# Side-chain replacements in an antibody Fv against an ArsR-type protein

The antibody covered a patch assembled from separate parts of its target, an HTH arsR-type domain-containing protein from Desulfurobacteriaceae. The patch took in a loop following a helix, two strands and their connecting turn, and a helical stretch running into an acidic tail. All structures and outcomes described here were computed, and none was tested in the laboratory.

Target: MKPQEFIEALRVLSDETRIRILKILEEGPAYLCQITAVLGFSPSTVSVHMKKLKQFGFVEDRKEGIKVLFNLSEPKNENLREILKSVLREAEEFPTVKGDRIKLKEATLDRVCPLGGEGEEEEG

Starting Fv: VH: QVKLQQSGAEFVKAGASVKLSCKTSGYSVTDAAMHWVKQSPGQGLEWIGEIMAIRGTINYNQKFKGKATLTVDKSSSTAYMHLNSLTSEDSAVYYCTSIYNSKLSWGQGTTVTVSS VL: DIELTQSPLSLPVSLGDQASISCTSSQSVLQSNGKNLLHWYLQKPGQSPKLLIYTASNRASGVPDRFSGSGSGTDFTLKISRVEAADLGIYFCSQAAQVVKTFGGGTKLEIK

Predicted complex (target, then binder):
Amino acid sequence: MKPQEFIEALRVLSDETRIRILKILEEGPAYLCQITAVLGFSPSTVSVHMKKLKQFGFVEDRKEGIKVLFNLSEPKNENLREILKSVLREAEEFPTVKGDRIKLKEATLDRVCPLGGEGEEEEG
Amino acid sequence: QVKLQQSGAEFVKAGASVKLSCKTSGYSVTDAAMHWVKQSPGQGLEWIGEIMAIRGTINYNQKFKGKATLTVDKSSSTAYMHLNSLTSEDSAVYYCTSIYNSKLSWGQGTTVTVSS
Amino acid sequence: DIELTQSPLSLPVSLGDQASISCTSSQSVLQSNGKNLLHWYLQKPGQSPKLLIYTASNRASGVPDRFSGSGSGTDFTLKISRVEAADLGIYFCSQAAQVVKTFGGGTKLEIK
């Protein structure tokens, strides 16, 4: 990995919102609509964070119809994998992470994700 | 085609247990939340709970905590509901239902008849 | 829990009539994203419930346009502009605004 790419990956990990996303995904895969509901930001804002995380292999996605499912991924760089583990361990102590877990339990698919026939724009 | 196929009717004695099944076709049981609903004769519909296997999340209606246990077998793509300590009040039709790819599906229902 | 009260419990009609069914919730089902998590189902005899209307006003796939839903917050209405024999059965409203889902008591649409 080039030094500049490594530094940028560390910058991606240095954001509390992205750390919250990673902690959500540490407990299992989640749909974009669930992550958005837990974080309380617009779908477009959350999508920007997901793109940055995906760029360095911290998350991966797959489409399931109109929904996108994300899961935690292991970066190819061994040192980034170890740094990610350390970041997620430290984030266990974050008050926002504890609050996010409560919200995620309540962000069930039938409450927060689109139901069939929706061809309208997502509200941001 | 997305389908939910439920197990057949159950005729059981009071005090026994029963395990109902709901098999998904056209998607994996891990790709959706599976809900269970009770319909008693002369009573409306009651939500029992949900299981979202991909995250390991289970939520119960408080009324059914201790009565119902929800599980999933990923290899057979089948959701299960175990009902214990059956009484005549548990005699009902039980449905599974899920949303996959923004489409809501209901199983055909399983009738449970509890004799004293 | 959110309690849903349907009215009427029985609705006798002639074919071709307009029908109107009310559902009132004990708490708002309006979410912060502006959607009312209130759904309508039809259960025909011997069948499982079938989704007709989701999020108060959206018709499910394959549902004819003679079905319409309206309302917001706590008061919701399902209307059928011209009742057909295929529309007979029991109508339920349901809410998904909370983790614990609840259903209305049902309205039986039947021939006079």

Residues are numbered sequentially along each chain, not by an antibody convention. Each step was compared with the baseline, the best design up to that point.

## Step 1: light-chain Tyr54Asp

Light-chain Tyr54Asp was predicted to be deleterious. This framework tyrosine had packed against target Leu115 and Gly116 and hydrogen-bonded to the Gly117 backbone. Aspartate kept only the Leu115 contact, probably being too short to cover the loop, so tyrosine stayed.

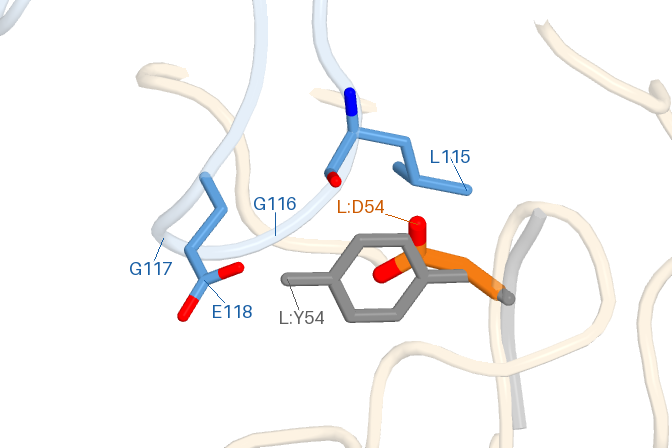
Light-chain Tyr54Asp beside target Leu115 to Glu118, with the old side chain gray, the new one orange and target residues blue. Here and below, any dashes link polar atoms that lie close in one sampled model; the description keeps to bonds found in a majority of the models.

## Step 2: heavy-chain Met52Leu, Ile54Leu and Ser102Asn, light-chain Ala96Val

With heavy-chain Met52Leu, Ile54Leu and Ser102Asn and light-chain Ala96Val, predicted affinity increased. The CDR-H2 leucines preserved existing packing, Leu52 on target Leu109 and Leu54 on Pro29 and Leu69. In CDR-H3, Asn102 gave up serine's hydrogen bond to the target's Pro114 backbone, but still bonded to Gly116 and now reached Ile66. In CDR-L3, valine rested against target Asp110, which alanine had only grazed.

The added packing may have helped, though no single replacement could be credited. All four entered the baseline.

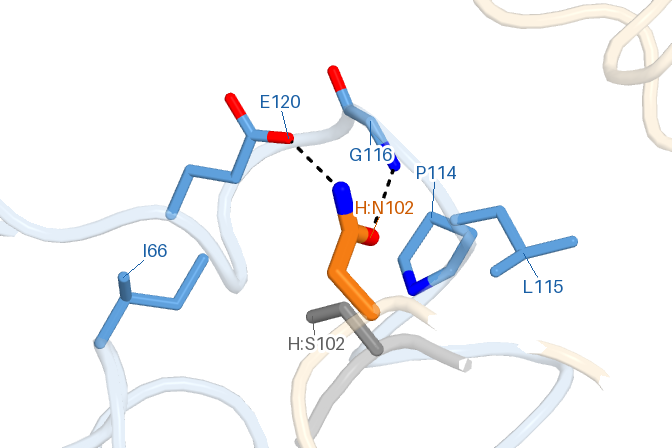
Heavy-chain Ser102Asn with target Ile66, Pro114, Leu115 and Gly116.

## Step 3: light-chain Tyr54Gly

Light-chain Tyr54Gly was computed to be unfavorable and was dropped. Without the ring, packing on target Leu115 and Gly116 dwindled to a faint touch on Leu115. Since glycine and aspartate both fared worse, lost coverage was a likelier common cause than charge.

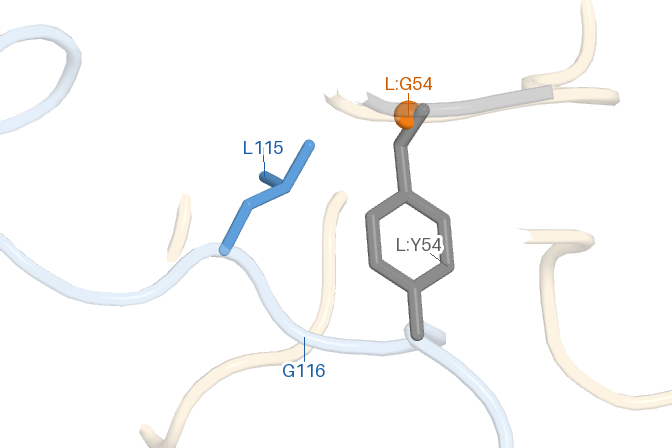
Light-chain Tyr54Gly with target Leu115 and Gly116.

## Step 4: heavy-chain Asp31Thr, Arg55Trp and Lys103Tyr, light-chain Asn33Lys

Combining heavy-chain Asp31Thr, Arg55Trp and Lys103Tyr with light-chain Asn33Lys decreased predicted affinity. In CDR-H2, Arg55 had hydrogen-bonded to the backbone of target Ile24, Gly28 and Pro29. Tryptophan packed more widely there but made none of those bonds, a plausible source of the loss.

Thr31, in CDR-H1, gained a hydrogen bond to target Glu64, while the other two positions had little or no contact before or after. The set was discarded.

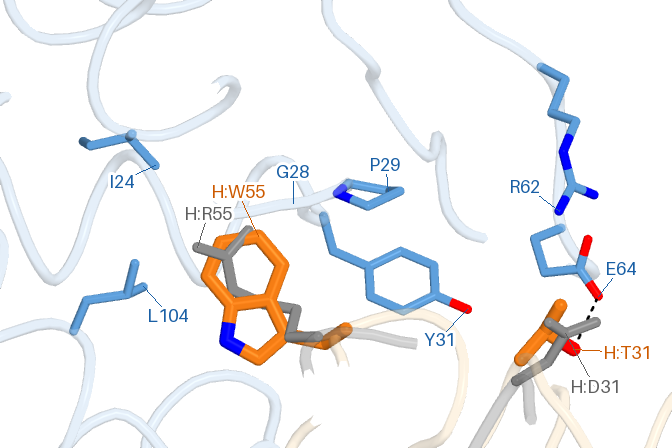
Heavy-chain Arg55Trp and Asp31Thr with target Ile24, Gly28, Pro29, Tyr31 and Glu64.

## Step 5: heavy-chain Glu50Met

Heavy-chain Glu50Met was predicted to be strongly deleterious, and no reliable binding pose emerged. This CDR-H2 glutamate had packed on target Thr108, close to the like charge of Asp110. Removing that charge might have seemed helpful, and the contacts did not explain the large loss. Glutamate was retained.

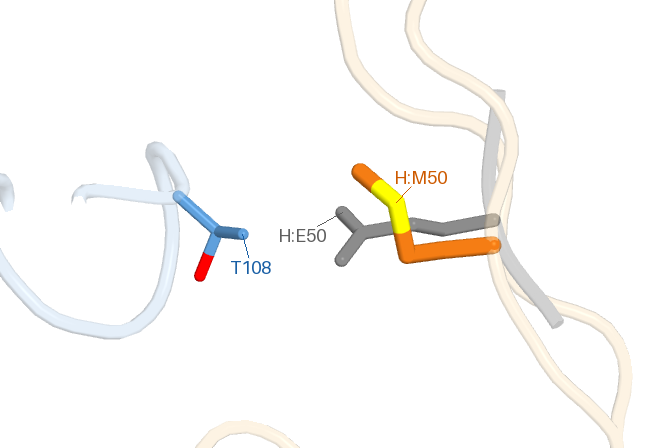
Heavy-chain Glu50Met with target Thr108.

## Step 6: light-chain Val99Asp

Predicted affinity decreased with light-chain Val99Asp. The CDR-L3 valine had lain against target Glu106 and Thr108, whereas aspartate only brushed Thr108. A carboxylate presumably made a poor substitute for a nonpolar group beside an acidic residue. The baseline kept valine.

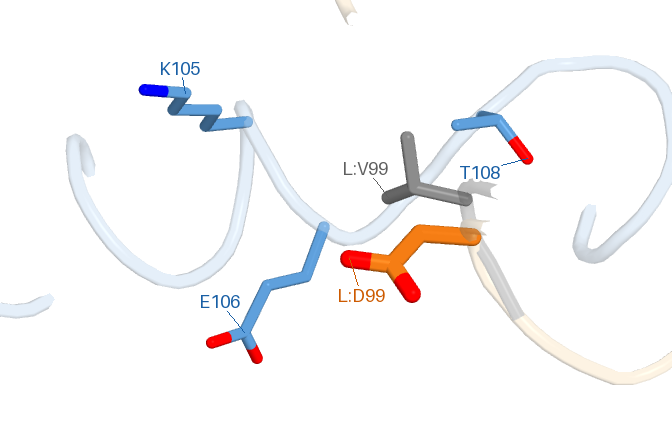
Light-chain Val99Asp with target Lys105, Glu106 and Thr108.

## Step 7: heavy-chain Asp31Ser

Heavy-chain Asp31Ser was predicted to be beneficial. The backbone hydrogen bond to target Tyr31 persisted, and where aspartate had put a negative charge near target Glu64, serine hydrogen-bonded to it. Relief of that repulsion probably contributed. Ser31 was carried forward.

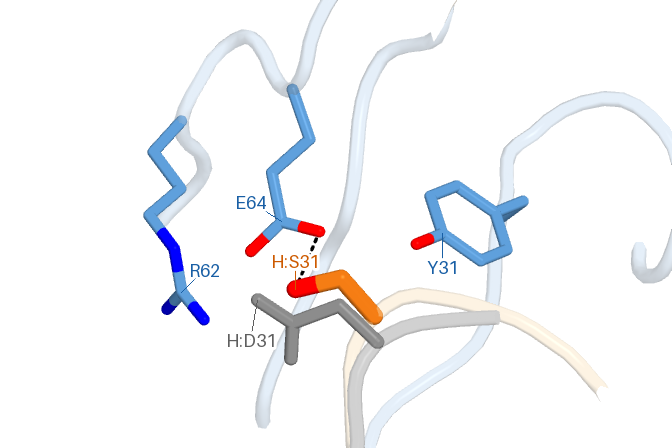
Heavy-chain Asp31Ser with target Tyr31, Arg62 and Glu64.

## Step 8: heavy-chain Ser31Ile, Arg55Met and Asn59Glu, light-chain Val99Ala

Together, heavy-chain Ser31Ile, Arg55Met and Asn59Glu and light-chain Val99Ala were computed to be highly unfavorable. With no dependable pose, only the old contacts offered clues. Methionine could not reproduce Arg55's hydrogen bonds, nor isoleucine the serine's bond to target Glu64. Val99 had packed on target Thr108, and Asn59 had been peripheral. The cause remained unresolved, and none was kept.

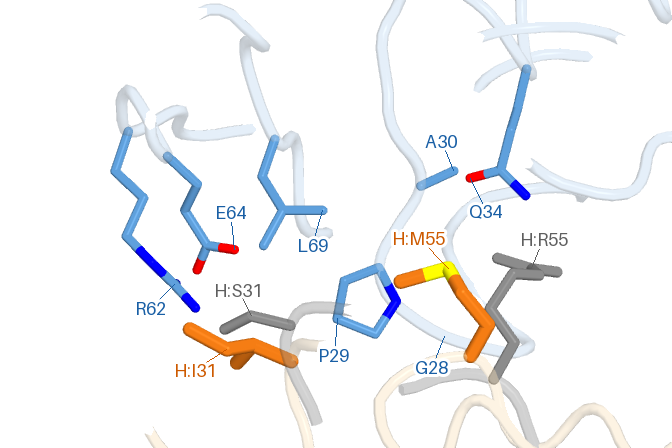
Heavy-chain Arg55Met and Ser31Ile, laid onto the earlier design's pose, with target Gly28, Pro29, Glu64 and Leu69.

## Step 9: heavy-chain Ala33Ser

Heavy-chain Ala33Ser was predicted to be neutral. The slightly larger CDR-H1 side chain turned a glancing contact with target Leu109 into packing. Elsewhere, heavy-chain Ile99 exchanged target Leu115 for Asp110, and light-chain Val99 left Thr108. Gains and losses may have cancelled, and the baseline stood.

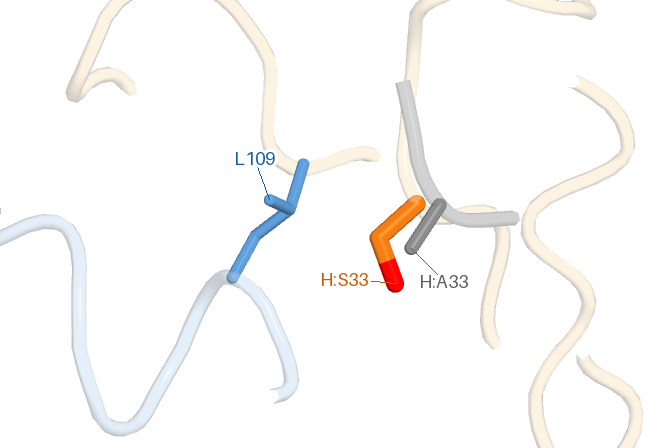
Heavy-chain Ala33Ser with target Leu109.

## Step 10: heavy-chain Leu104Ile

Predicted affinity was essentially unchanged by heavy-chain Leu104Ile. This CDR-H3 isoleucine packed on target Leu115, which leucine had hardly reached. Heavy-chain Ile58 and Asn59 gained hydrogen bonds to target Lys105, while Ser31 lost its bond to Glu64. The rearrangement offered no net advantage and was not adopted.

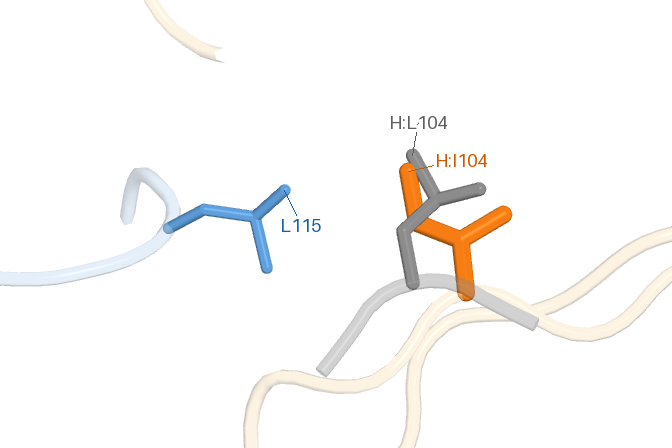
Heavy-chain Leu104Ile with target Leu115.

## Step 11: heavy-chain Ser31Asp and Asn102Ser, light-chain Ala97Ser and Val99Ala

Heavy-chain Ser31Asp and Asn102Ser, joined by light-chain Ala97Ser and Val99Ala, were predicted to be deleterious. Asp31 formed a salt bridge with target Arg62 but restored the like charge near Glu64. The smaller Ser102 and Ala99 lost packing on target Ile66 and Thr108, respectively, while Ser97 kept the backbone bond to Arg111. Renewed repulsion and thinner packing could both have mattered. The set was rejected.

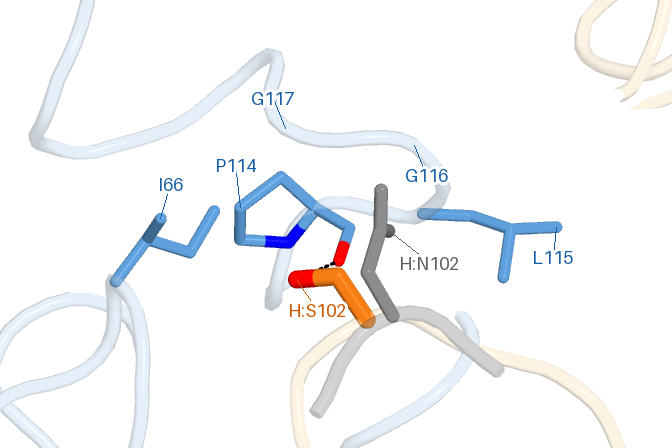
Heavy-chain Asn102Ser with target Ile66, Pro114, Leu115 and Gly116.

## Step 12: heavy-chain Arg55Asn and Leu104Tyr, light-chain Leu37Glu and Lys101Pro

With heavy-chain Arg55Asn and Leu104Tyr plus light-chain Leu37Glu and Lys101Pro, predicted affinity decreased sharply. No trustworthy pose remained. Besides Arg55, the set removed Leu37, which had packed on target Arg111, and Lys101, which had bonded to Thr108 and lain against Asp110. Heavy-chain Leu104 had contributed little contact. Disturbing several anchors at once may have been too much, and the baseline was unchanged.

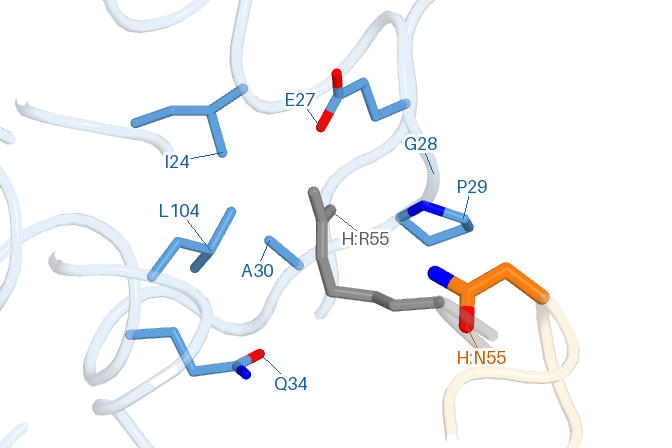
Heavy-chain Arg55Asn, laid onto the earlier design's pose, with target Ile24, Gly28, Pro29 and Leu104.

## Step 13: heavy-chain Leu52Phe

Heavy-chain Leu52Phe was computed to be neutral. The ring maintained packing on target Leu109 and also reached Tyr31. The site apparently had room for a larger hydrophobic group without rewarding it, so leucine stayed.

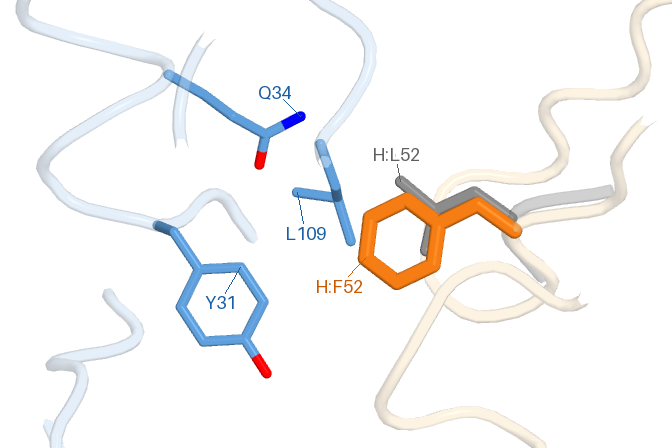
Heavy-chain Leu52Phe with target Tyr31, Gln34 and Leu109.

## Step 14: heavy-chain Ala33Ser, light-chain Asn33Asp, Lys35Arg and Ala97Gly

Heavy-chain Ala33Ser with light-chain Asn33Asp, Lys35Arg and Ala97Gly was computed to be favorable. The pose shifted. In CDR-L1, Lys35 had skimmed target Pro114 to Gly117, whereas arginine hydrogen-bonded to the Arg111 backbone. Gly97 preserved its own backbone bond to target Arg111, Ser33 packed on Leu109, and Asp33 made no lasting contact.

Because Ala33Ser alone had been predicted to be neutral, the light-chain replacements probably contributed, perhaps through the new arginine bond. All four were carried forward.

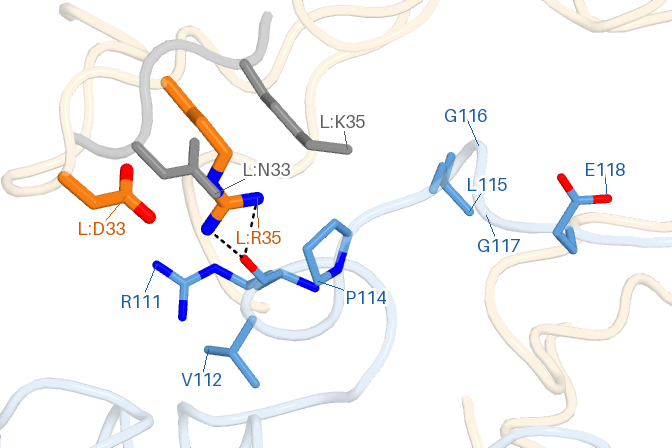
Light-chain Lys35Arg and Asn33Asp with target Arg111, Val112 and Pro114 to Glu118.

## Step 15: heavy-chain Arg55Asn

On its own, heavy-chain Arg55Asn decreased predicted affinity. Asparagine retained packing on target Gly28 but lost the bonds to the Ile24, Gly28 and Pro29 backbone and the packing on Pro29 and Leu104. Arginine's reach and multiple hydrogen-bond donors likely suited the carbonyls exposed at this helix end, and it was kept.

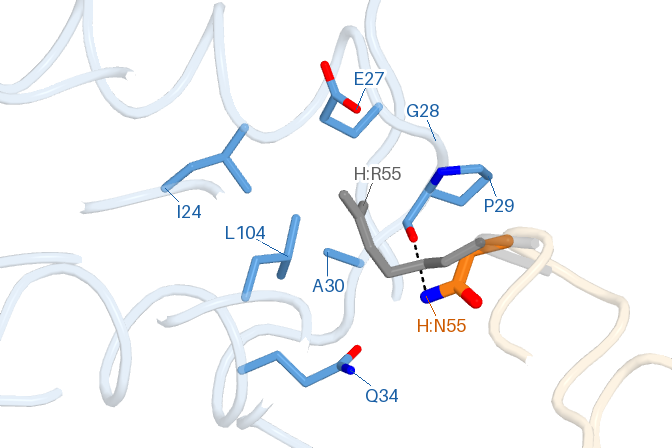
Heavy-chain Arg55Asn with target Ile24, Gly28, Pro29 and Leu104.

## Step 16: heavy-chain His35Arg

Heavy-chain His35Arg left predicted affinity about the same. The CDR-H1 histidine had scarcely met target Asp110, and arginine formed a salt bridge with it. However, light-chain Val96 lost a backbone bond to target Arg111. That loss, or the cost of drawing charges out of water, may have offset the gain. Histidine remained.

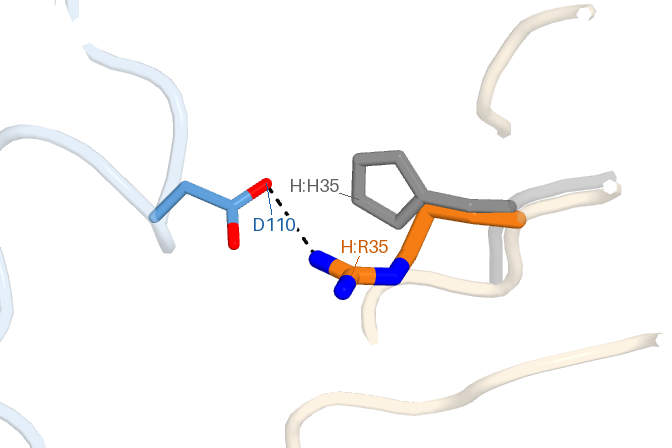
Heavy-chain His35Arg with target Asp110.

## Step 17: heavy-chain Ser31Phe

Heavy-chain Ser31Phe was predicted to be beneficial and became the baseline. Phenylalanine kept the backbone bond to target Tyr31 and traded the hydrogen bond to Glu64 for packing on Glu64 and Leu69. Heavy-chain Leu54 also gained contact with target Tyr31. Covering this surface with an uncharged ring was apparently worth more than serine's hydrogen bond.

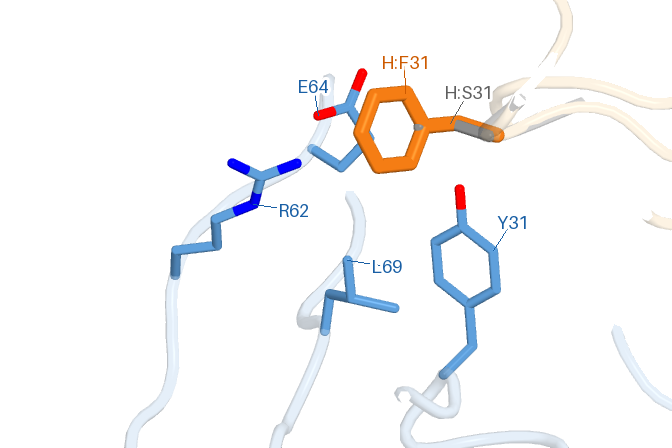
Heavy-chain Ser31Phe with target Tyr31, Arg62, Glu64 and Leu69.

## The resulting design

The best design carried heavy-chain Asp31Phe, Ala33Ser, Met52Leu, Ile54Leu and Ser102Asn, and light-chain Asn33Asp, Lys35Arg, Ala96Val and Ala97Gly. Its predicted affinity was far above that of the starting Fv, and its interface was modelled with confidence.

Final Fv: VH: QVKLQQSGAEFVKAGASVKLSCKTSGYSVTFASMHWVKQSPGQGLEWIGEILALRGTINYNQKFKGKATLTVDKSSSTAYMHLNSLTSEDSAVYYCTSIYNNKLSWGQGTTVTVSS VL: DIELTQSPLSLPVSLGDQASISCTSSQSVLQSDGRNLLHWYLQKPGQSPKLLIYTASNRASGVPDRFSGSGSGTDFTLKISRVEAADLGIYFCSQVGQVVKTFGGGTKLEIK

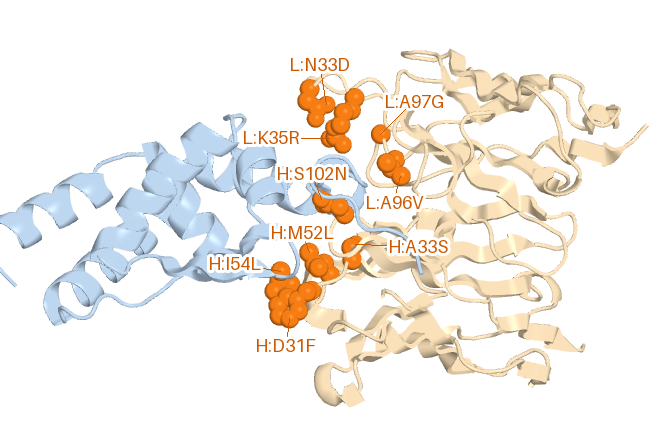
The final complex, with the target pale blue, the Fv pale orange and side chains that differ from the start as orange spheres.

## What this target wants from a binder

On the heavy chain, the predictions favored arginine at position 55 to bond with the target backbone around Gly28, and an uncharged residue at 31, best of all phenylalanine, against Glu64 and Leu69. Hydrophobic residues at 52 and 54 covered target Leu109, Pro29 and Leu69. Glu50 was worth preserving, although its role was unclear.

On the light chain, they favored a large ring at 54 over target Leu115 and Gly116, and valine at 99 near Glu106. Light-chain Arg35, Val96 and Gly97 bonded to the target's Arg111 backbone, Lys101 paired with Asp110, and heavy-chain Asn102 held Gly116, though none of these was tested alone.

The predictions argued against acidic side chains facing target Glu64 or Glu106, and against shortening heavy-chain Arg55 or light-chain Tyr54. An extra salt bridge to Asp110, or more bulk at heavy-chain 52, brought no computed benefit by itself.